# An antibody against an acidic patch on a DUF5069 protein

A glutamate sits at the end of a helix, with the antibody's heavy-chain loops gathered around it. It belongs to our target, a bacterial DUF5069 domain-containing protein. Every structure and every binding effect we discuss is inferred by computation, and none has been measured.

The target sequence: MKHYIWDSYFVELFDACVDEYDEGNQDFESWFSDEDQDFLKSIGCREREFFDFVEDNVTSGGENPTAITALLVAAVRRDYFLTIQKGVPSSNVIVPSELPAKTAELEGFVWLPRIMAKARAKLKGEMDADTMFCCGGDRAFLSKHDIHPADFLRVVWAAGDDDQKIVAYVKSRQS

The starting antibody Fv: VH: EVQLQQSGAELVKPGASVKLSCTASGFSITEYSTHWVKQRPEKGLEWIGRINPKYGYIKYDPKFQDKATITADTSSNTAYLQLSSLTSEDTAVYYCAGIRGVPPGYWGQGTTLTVSS VL: DIQMTQSPASLSASVGETVTITCRASGNINNRLAWYQQKQGKSPQLLVYNANSLADGVPSRFSGSGSGTQYSLKINSLQPEDFGSYYCQHHYRLPYTFGGGTKLEIK

Backbone model:
């Protein structure tokens, strides 16, 4: 797969899948040619992850998440996959019962423990098939604090296991 | 019972515009993508474009993008195809068809458009 | 955009014969190919979708096959009601273009 044009391939595939969803085909396993499947594997993206962004894009009227937001989130995951994981997918999967509750809080930030756990799983490609990073709840939290989803992933990556670096970042986005 | 009912035949002069209609019964047009297809006797079938009013997406074949305008009115359960700057090349039968995840299972009866001076 | 090349343009056959109509796509259409029958003065009717899935109510003497860029419609043991025009259309990515058609006539 050519690395120089991966972003063009992603956007073209995203637009084509928006059309599939909008036509009423929600059987996302039928969306992808063999070449598309190879592409998604090459960037550390599962078909369900791609579907989830397409679905939320279409059902929001194209505005949240945008195709560009999906690309930027995928770029961070791709970078982690290629540089840290050396292009080898993890065999681990975090199950939904292992995620912090939606009501959990850290330093007064409700949702923050949950989105941090989801961000770490997203970076590693260890999300359960039924769990989406950048879901509606995640976008509401991030929008409230004026944080782009891809920027949040970068901060979580840089912080490693140090939750307090993430808390400091979220606090810094307050005015 | 699911049906697509199209407007009646049109005879129009070159340079004019025409608006063809396709009314759904037995389902809401927000549940299907409505597609428009042109057929000339010697040219076969040509896909023009489609609309899904639920999310507001409209797509055209590039060769029809300056000729055709597709709209819908969900309150009347009706899709429309407007053709502008009519020429003899626009003389054709025009079909609407409903698609839900697979190719169209329901076709309208067709509307004959004749462009004649 | 993907273009569909359909052959033959016309075909004469007798009742009871088996015929095959082909379509070639200019690019891979991921088995998203439909076949339509159109009788004179009528709207098209779906026969096959996804290359080999028979639409409801279509007799089993119709079958579709193919993959990638090459697809076929086979009609076994032709019946009098099978004469008319046949079209392929890909339904992979917009625009959904049609083949040029095949007119099947009684010999």
């Amino acid at each position: 797969m050519k690395h120089y044009i991966w972003d063009s391939y992603f956007v073209e595939l995203f637009d084509a899948c928006v059309d599939e969803y909008d036509e009423g085909n929600q059987d996302f396993e039928s969306w992808f040619s063999d070449e598309d499947q190879d592409f998604l594997k090459s960037i550390g993206c599962r078909e369900r992850e791609f579907f989830d962004f397409v679905e939320d894009n279409v059902t929001s009227g194209g505005e949240n998440p945008t195709a560009i937001t999906a690309l930027l989130v995928a770029a961070v995951r791709r970078d982690y996959f290629l540089t840290i994981q050396k292009g080898v997918p993890s065999s681990n999967v975090i199950v939904p019962s292992e995620l912090p509750a939606k009501t959990a809080e850290l330093e007064g930030f409700v949702w923050l423990p949950r989105i941090m756990a989801k961000a770490r799983a997203k970076l590693k490609g260890e999300m359960d098939a039924d769990t989406m990073f950048c879901c509606g709840g995640d976008r509401a939290f991030l929008s409230k604090h004026d944080i782009h989803p891809a920027d949040f992933l970068r901060v979580v990556w840089a912080a490693g296991d140090d939750d307090q670096k993430i808390v400091a970042y979220v606090k810094s986005r307050q005015s | 019972e699911v049906q697509l009912q199209q407007s009646g035949a049109e005879l129009v002069k070159p340079g004019a515009s025409v608006k063809l209609s396709c009314t759904a019964s037995g389902f809401s047009i927000t549940e299907y993508s409505t597609h428009w297809v042109k057929q000339r006797p010697e040219k076969g079938l040509e896909w023009i474009g489609r609309i899904n009013p639920k999310y507001g997406y409209i797509k055209y074949d590039p060769k029809f993008q300056d000729k055709a305008t597709i709209t819908a009115d969900t309150s009347s359960n009706t899709a429309y195809l407007q053709l502008s700057s009519l020429t003899s090349e626009d003389t054709a039968v025009y079909y609407c068809a409903g698609i839900r995840g697979v190719p169209p299972g329901y076709w309208g009866q067709g509307t004959t458009l004749t462009v004649s001076s | 955009d993907i273009q569909m090349t359909q052959s033959p343009a016309s075909l004469s056959a007798s009742v009871g014969e088996t015929v095959t109509i082909t379509c070639r796509a200019s690019g891979n259409i991921n088995n998203r190919l439909a076949w339509y029958q159109q009788k004179q003065g009528k709207s098209p009717q779906l026969l096959v979708y996804n290359a080999n899935s028979l639409a409801d109510g279509v007799p089993s003497r119709f079958s579709g096959s193919g993959s990638g860029t090459q697809y076929s419609l086979k009609i076994n043991s032709l019946q009098p009601e099978d004469f008319g025009s046949y079209y392929c259309q890909h339904h992979y990515r917009l625009p959904y273009t049609f083949g040029g058609g095949t007119k099947l006539e009684i010999k």

HC and LC mark the antibody's heavy and light chains, each numbered sequentially; residues without either label are the target's. Our glutamate is E23, and its acidic neighbours include D19, E20, D22 and D36. We compare each variant with the baseline, the best design so far.

## 1. HC Y55W/LC N30D/LC Y92D

In CDR-H2, HC Y55 rests against V58 and T59. LC N30, in CDR-L1, touches S33, and LC Y92, in CDR-L3, hydrogen-bonds to D36. Computed binding goes down sharply, and no reliable pose emerges. The acidic surface may repel the added aspartates, though the bulkier tryptophan could also contribute.

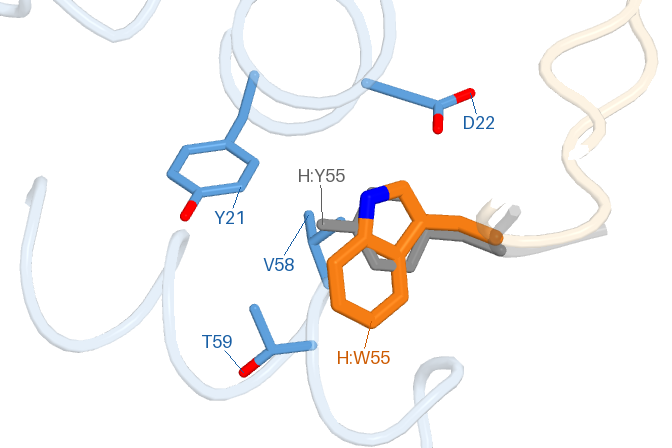
HC Y55W near Y21, D22, V58 and T59, with the old side chain gray, the new one orange and target residues blue. Only one of the repeated predictions is pictured each time, with dashes for its possible hydrogen bonds; the description keeps to bonds found in a majority of the models.

## 2. LC N30I/Y92L/L94I

Again we change the residues meeting S33 and D36, along with LC L94, which lies against D19. Predicted binding is much weaker, with no trustworthy placement. Aliphatic side chains cannot hydrogen-bond, which may matter on so polar a surface.

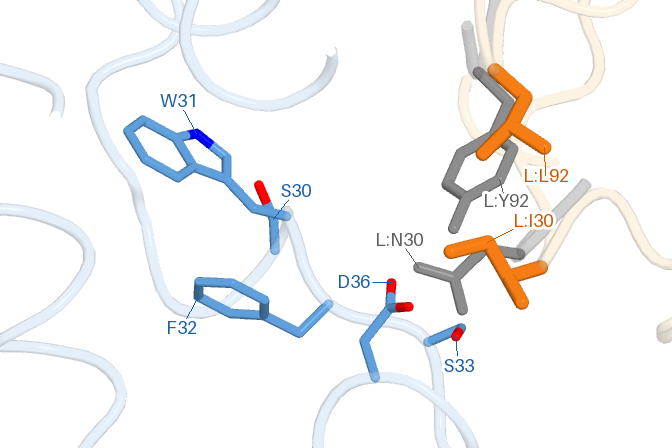
LC N30I/Y92L beside the target's S30 to S33 stretch and D36.

## 3. HC S33L/HC G101I/LC R93P

HC S33, in CDR-H1, hydrogen-bonds to E23, as does HC G101, in CDR-H3, backbone to backbone. LC R93 touches A16 and forms a salt bridge with D36. Computed binding goes far down, leaving the pose uncertain. Larger hydrophobic groups probably crowd E23, and proline gives up a favorable charge.

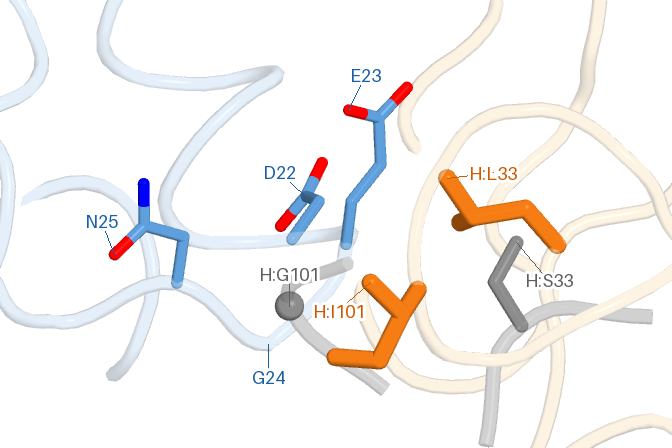
HC S33L/G101I around D22, E23, G24 and N25.

## 4. HC Y57R/HC V102G/LC Y96R

HC Y57 lies across V18, D22 and V58. HC V102 has no lasting target contact, and LC Y96 only grazes E23. Predicted binding is stronger, and this variant becomes the baseline.

HC R57 still covers V18 and D22, LC R96 forms a salt bridge with E23, and HC G102 stays clear of the target. Extra positive charge plausibly suits the acidic patch, although we cannot divide the credit among the edits.

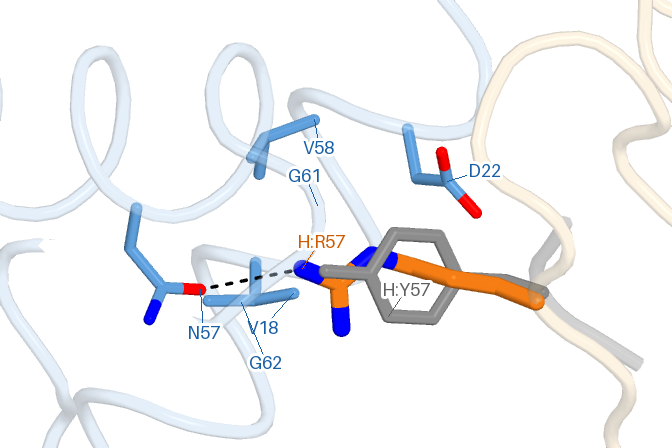
HC Y57R among V18, D22, N57 and V58.

## 5. HC N52Y/LC R32N/LC R96Y

HC N52 hydrogen-bonds to D22's side chain and backbone. LC R32 pairs with E20 and bonds to the S30 backbone, while LC R96 pairs with E23. Predicted binding is about the same, so we keep the baseline.

The antibody now sits differently. HC Y52 bonds to E23 and the D19 backbone, LC N32 meets G24, and LC Y96 bonds to E23 while touching N25. These contacts may offset the lost salt bridges.

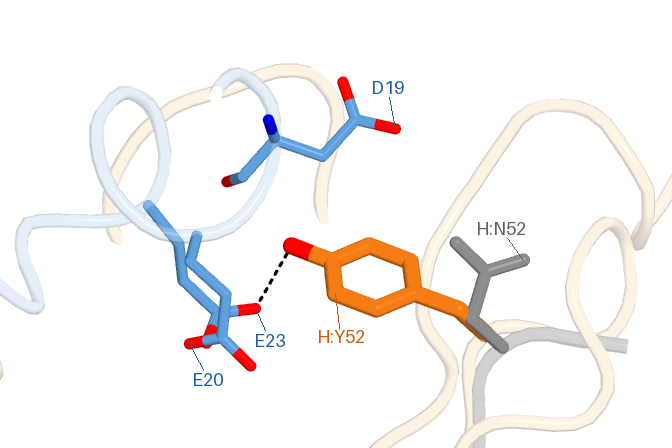
HC N52Y with D19, E20 and E23.

## 6. LC Y92Q/R93F/L94D

In the present baseline, LC Y92 skims W31, S33 and D36; LC R93 meets A16 and D36, and LC L94 meets D19. Computed binding goes down steeply, without a dependable pose. Removing a positive charge and placing a negative one beside D19 likely works against this surface.

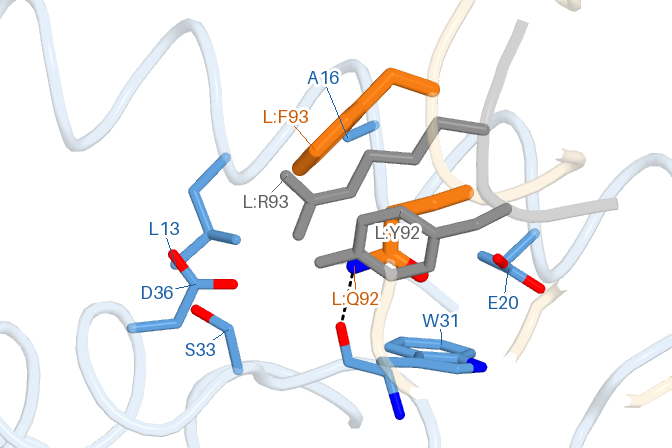
LC Y92Q/R93F near A16, E20, W31 and D36.

## 7. HC K59R/LC N30D/LC L94Q

HC K59 forms a salt bridge with D19, which LC L94 also touches, and LC N30 bonds to the S30 backbone. Here predicted binding is far weaker.

The pose shifts: HC R59 reaches E20 and the S30 backbone, LC D30 finds no stable partner, and LC Q94 brushes E23 to N25. HC N52 loses its side-chain bond to D22, and HC Y55 leaves T59. The new salt bridge apparently cannot repay those losses.

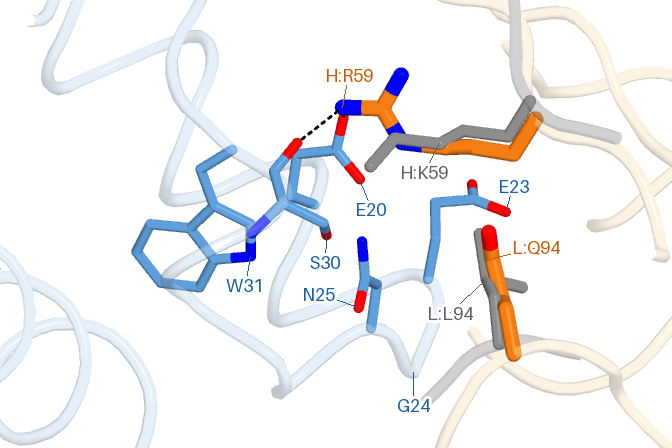
HC K59R/LC L94Q near E20, E23, S30 and W31.

## 8. LC Y92H/R93Y

These edits replace the tyrosine skimming W31 and the arginine paired with D36. Computed binding goes down. Both new residues meet Q26 in a different pose, the histidine through hydrogen bonds and the tyrosine through packing. The D36 salt bridge may have helped hold the earlier orientation.

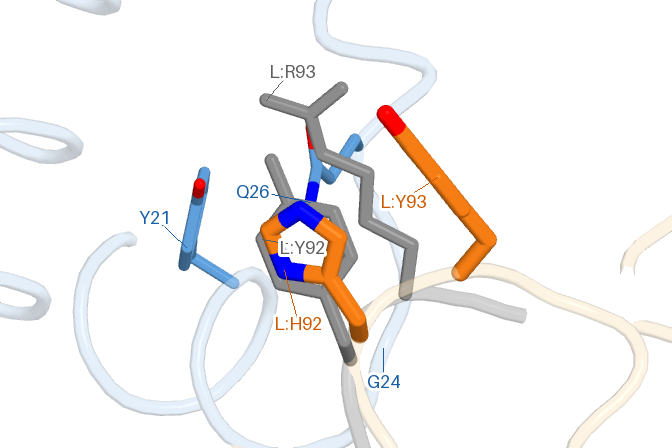
LC Y92H/R93Y with Y21, G24 and Q26.

## 9. HC S33D/R50N/G101R

All three original residues engage E23, and HC R50 also forms salt bridges with D19 and D22. Predicted binding is much weaker, and no convincing pose appears. We have removed a central positive charge and put an acid beside E23; an arginine replacing glycine may be too bulky to compensate.

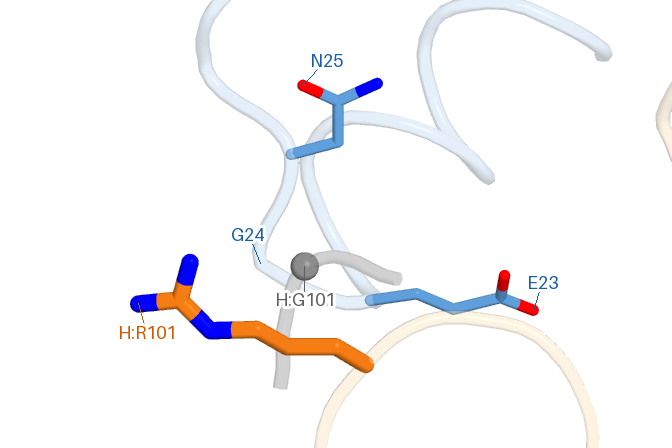
HC G101R beside E23, G24 and N25.

## 10. HC I99V/LC Y92F

HC I99 grazes E23, and LC Y92 lightly meets W31, S33 and D36. Computed binding goes up, and both edits enter the baseline.

LC F92 settles against W31, and LC N30 gains a bond to the F32 backbone. HC V99 remains marginal, and LC R96 loses its E23 salt bridge. Dropping the hydroxyl may let the ring sit better against tryptophan, though the valine could contribute too.

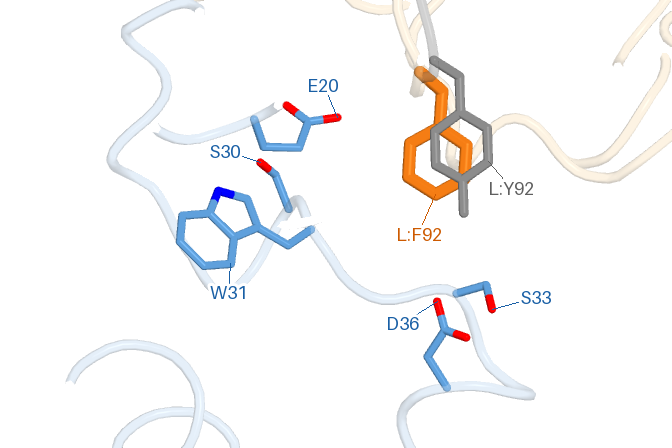
LC Y92F among E20, S30, W31, S33 and D36.

## 11. HC S33N/LC R93K/LC L94T

HC S33 bonds to E23, and LC L94 rests on D19. LC R93 now spans A16, E20, the W31 backbone and D36. With these edits, predicted binding is weaker.

HC N33 keeps E23 and adds the D22 backbone, but LC K93 merely lies against D19, which LC T94 hardly reaches. D19 also trades its salt bridge with HC K59 for one with LC R96. Lysine keeps the charge but probably cannot reproduce arginine's network.

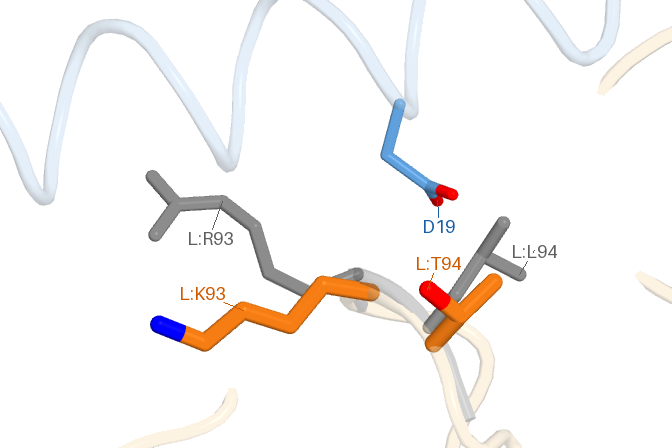
LC R93K/L94T next to D19.

## 12. HC N52D/LC N30D/LC F92R

HC N52 holds D22, LC N30 bonds to the S30 and F32 backbones, and LC F92 leans on W31. Computed binding goes down heavily, with no reliable placement. Aspartate lacks asparagine's side-chain hydrogen-bond donor and may be repelled here, while the aromatic partner for W31 also disappears.

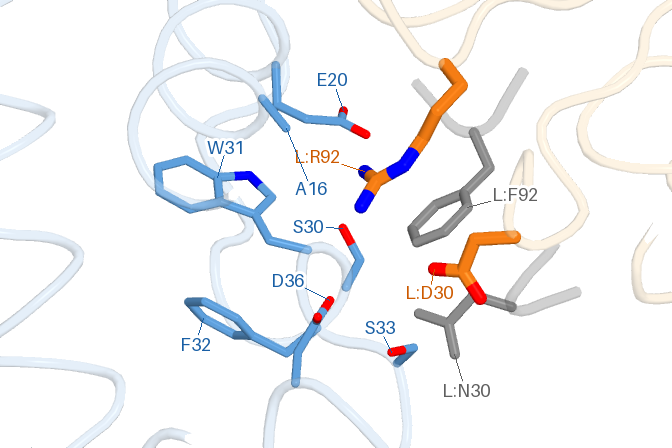
LC N30D/F92R near E20, S30, W31, F32 and D36.

## 13. HC Y55N/R57K/K59L

Along CDR-H2, HC Y55 covers V58 and T59, HC R57 touches V18 and now pairs with D22, and HC K59 pairs with D19. Predicted binding is far weaker.

HC N55 bonds to D22 and HC K57 pairs with D19 and D22, but HC L59 has no steady partner. HC R50 and HC N52 lose side-chain bonds to D22. The new polar contacts seem to displace existing ones while sacrificing hydrophobic packing.

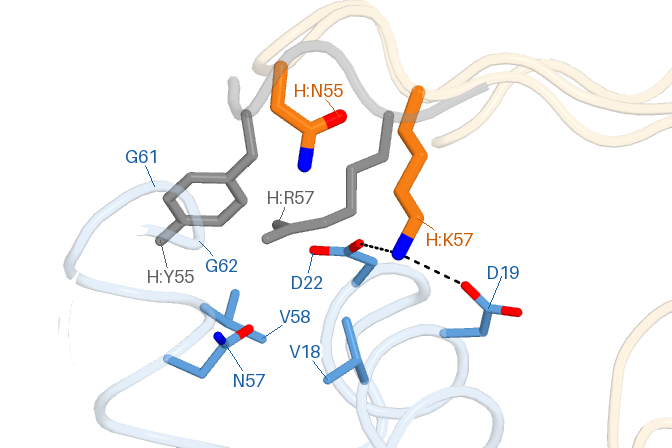
HC Y55N/R57K near V18, D19, D22 and V58.

## 14. HC V99N/HC P104L/LC F92Y

HC V99 brushes E23, HC P104 makes no lasting target contact, and LC F92 lies against W31. Down goes computed binding, by a wide margin.

HC N99 bonds to E23 and LC R96 regains its salt bridge there, but LC Y92 only skims the surface and LC N30 loses F32. HC L104 stays off the target. The contacts hardly explain so large a drop; losing proline might alter the shape of CDR-H3.

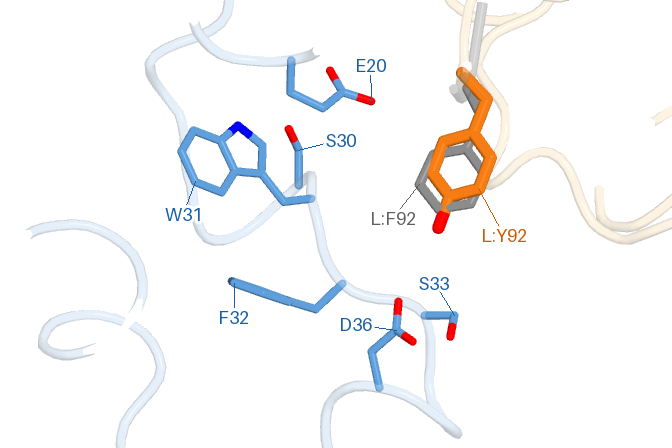
LC F92Y beside E20, W31, F32 and D36.

## 15. HC N52D/LC R32S

HC N52 bonds to D22, while LC R32 engages E20 and the S30 backbone. Predicted binding is much weaker, and the pose is unresolved. Both positions changed in variant 5 without net cost, so a carboxylate facing D22 is a plausible culprit, though it is never tested alone.

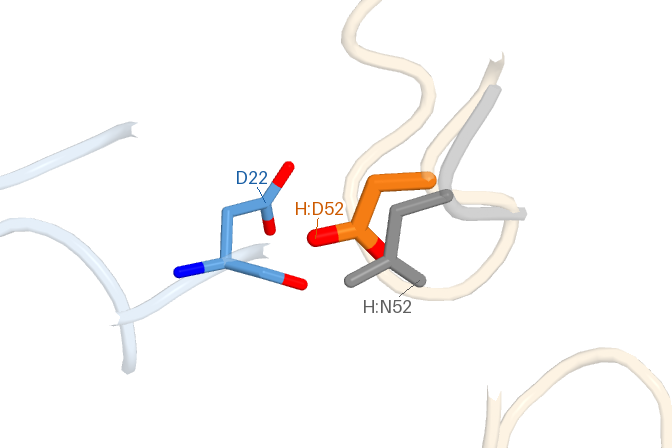
HC N52D next to D22.

## 16. HC V99T/LC F92L/LC R96L

HC V99 and LC R96 lie at the edge of E23, and LC F92 rests on W31. Computed binding goes far down, with no credible pose. Leucine may be a poor substitute for the ring, and even a loosely engaged arginine may supply useful charge.

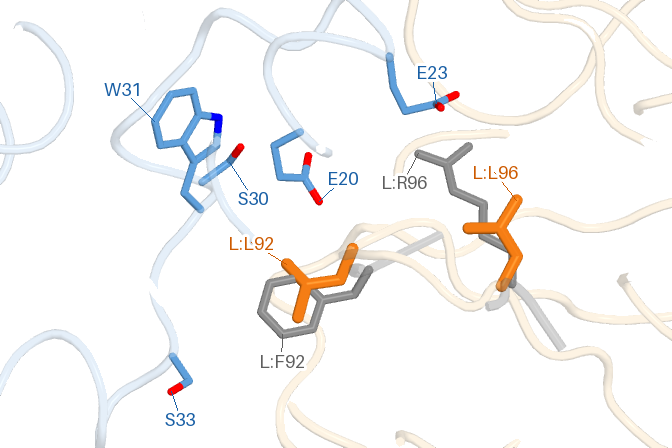
LC F92L/R96L near E20, E23 and W31.

## What this target wants

The best design is variant 10, carrying HC Y57R/I99V/V102G and LC Y92F/Y96R. Its predicted binding is far stronger than the starting antibody's, and its modelled interface is moderately confident.

Its sequence: VH: EVQLQQSGAELVKPGASVKLSCTASGFSITEYSTHWVKQRPEKGLEWIGRINPKYGRIKYDPKFQDKATITADTSSNTAYLQLSSLTSEDTAVYYCAGVRGGPPGYWGQGTTLTVSS VL: DIQMTQSPASLSASVGETVTITCRASGNINNRLAWYQQKQGKSPQLLVYNANSLADGVPSRFSGSGSGTQYSLKINSLQPEDFGSYYCQHHFRLPRTFGGGTKLEIK

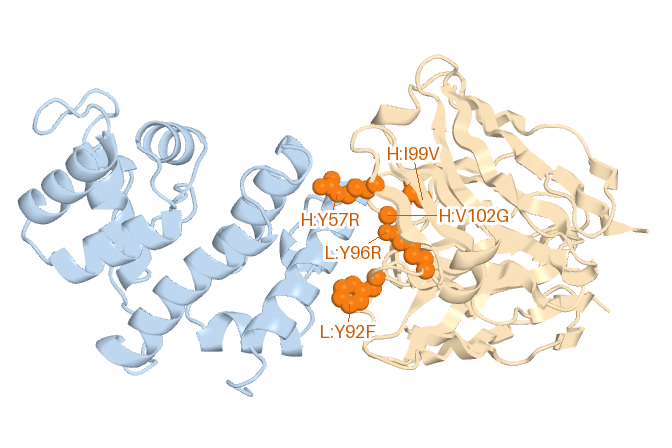
The final complex, with the target pale blue, the antibody pale orange and the changed side chains as orange spheres.

Because edits always come in groups, lessons about single positions remain inferences. The predictions favor positive side chains facing the acids: HC R50 at D19, D22 and E23, HC R57 at D22, HC K59 at D19, LC R32 at E20 and LC R93 at D36. Around these, they favor compact hydrogen-bonding residues, with HC S33, H35 and G101 at E23, HC N52 at D22, and LC N30 along the S30 to F32 backbone. Packing comes from HC Y55 on V58 and T59, LC F92 on W31 and LC L94 on D19.

They disfavor added aspartates, bulk at HC 101 and replacement of LC R93, even by lysine. Above all, the predictions favor positive charge placed where it leaves the existing hydrogen bonds around D22 and E23 intact.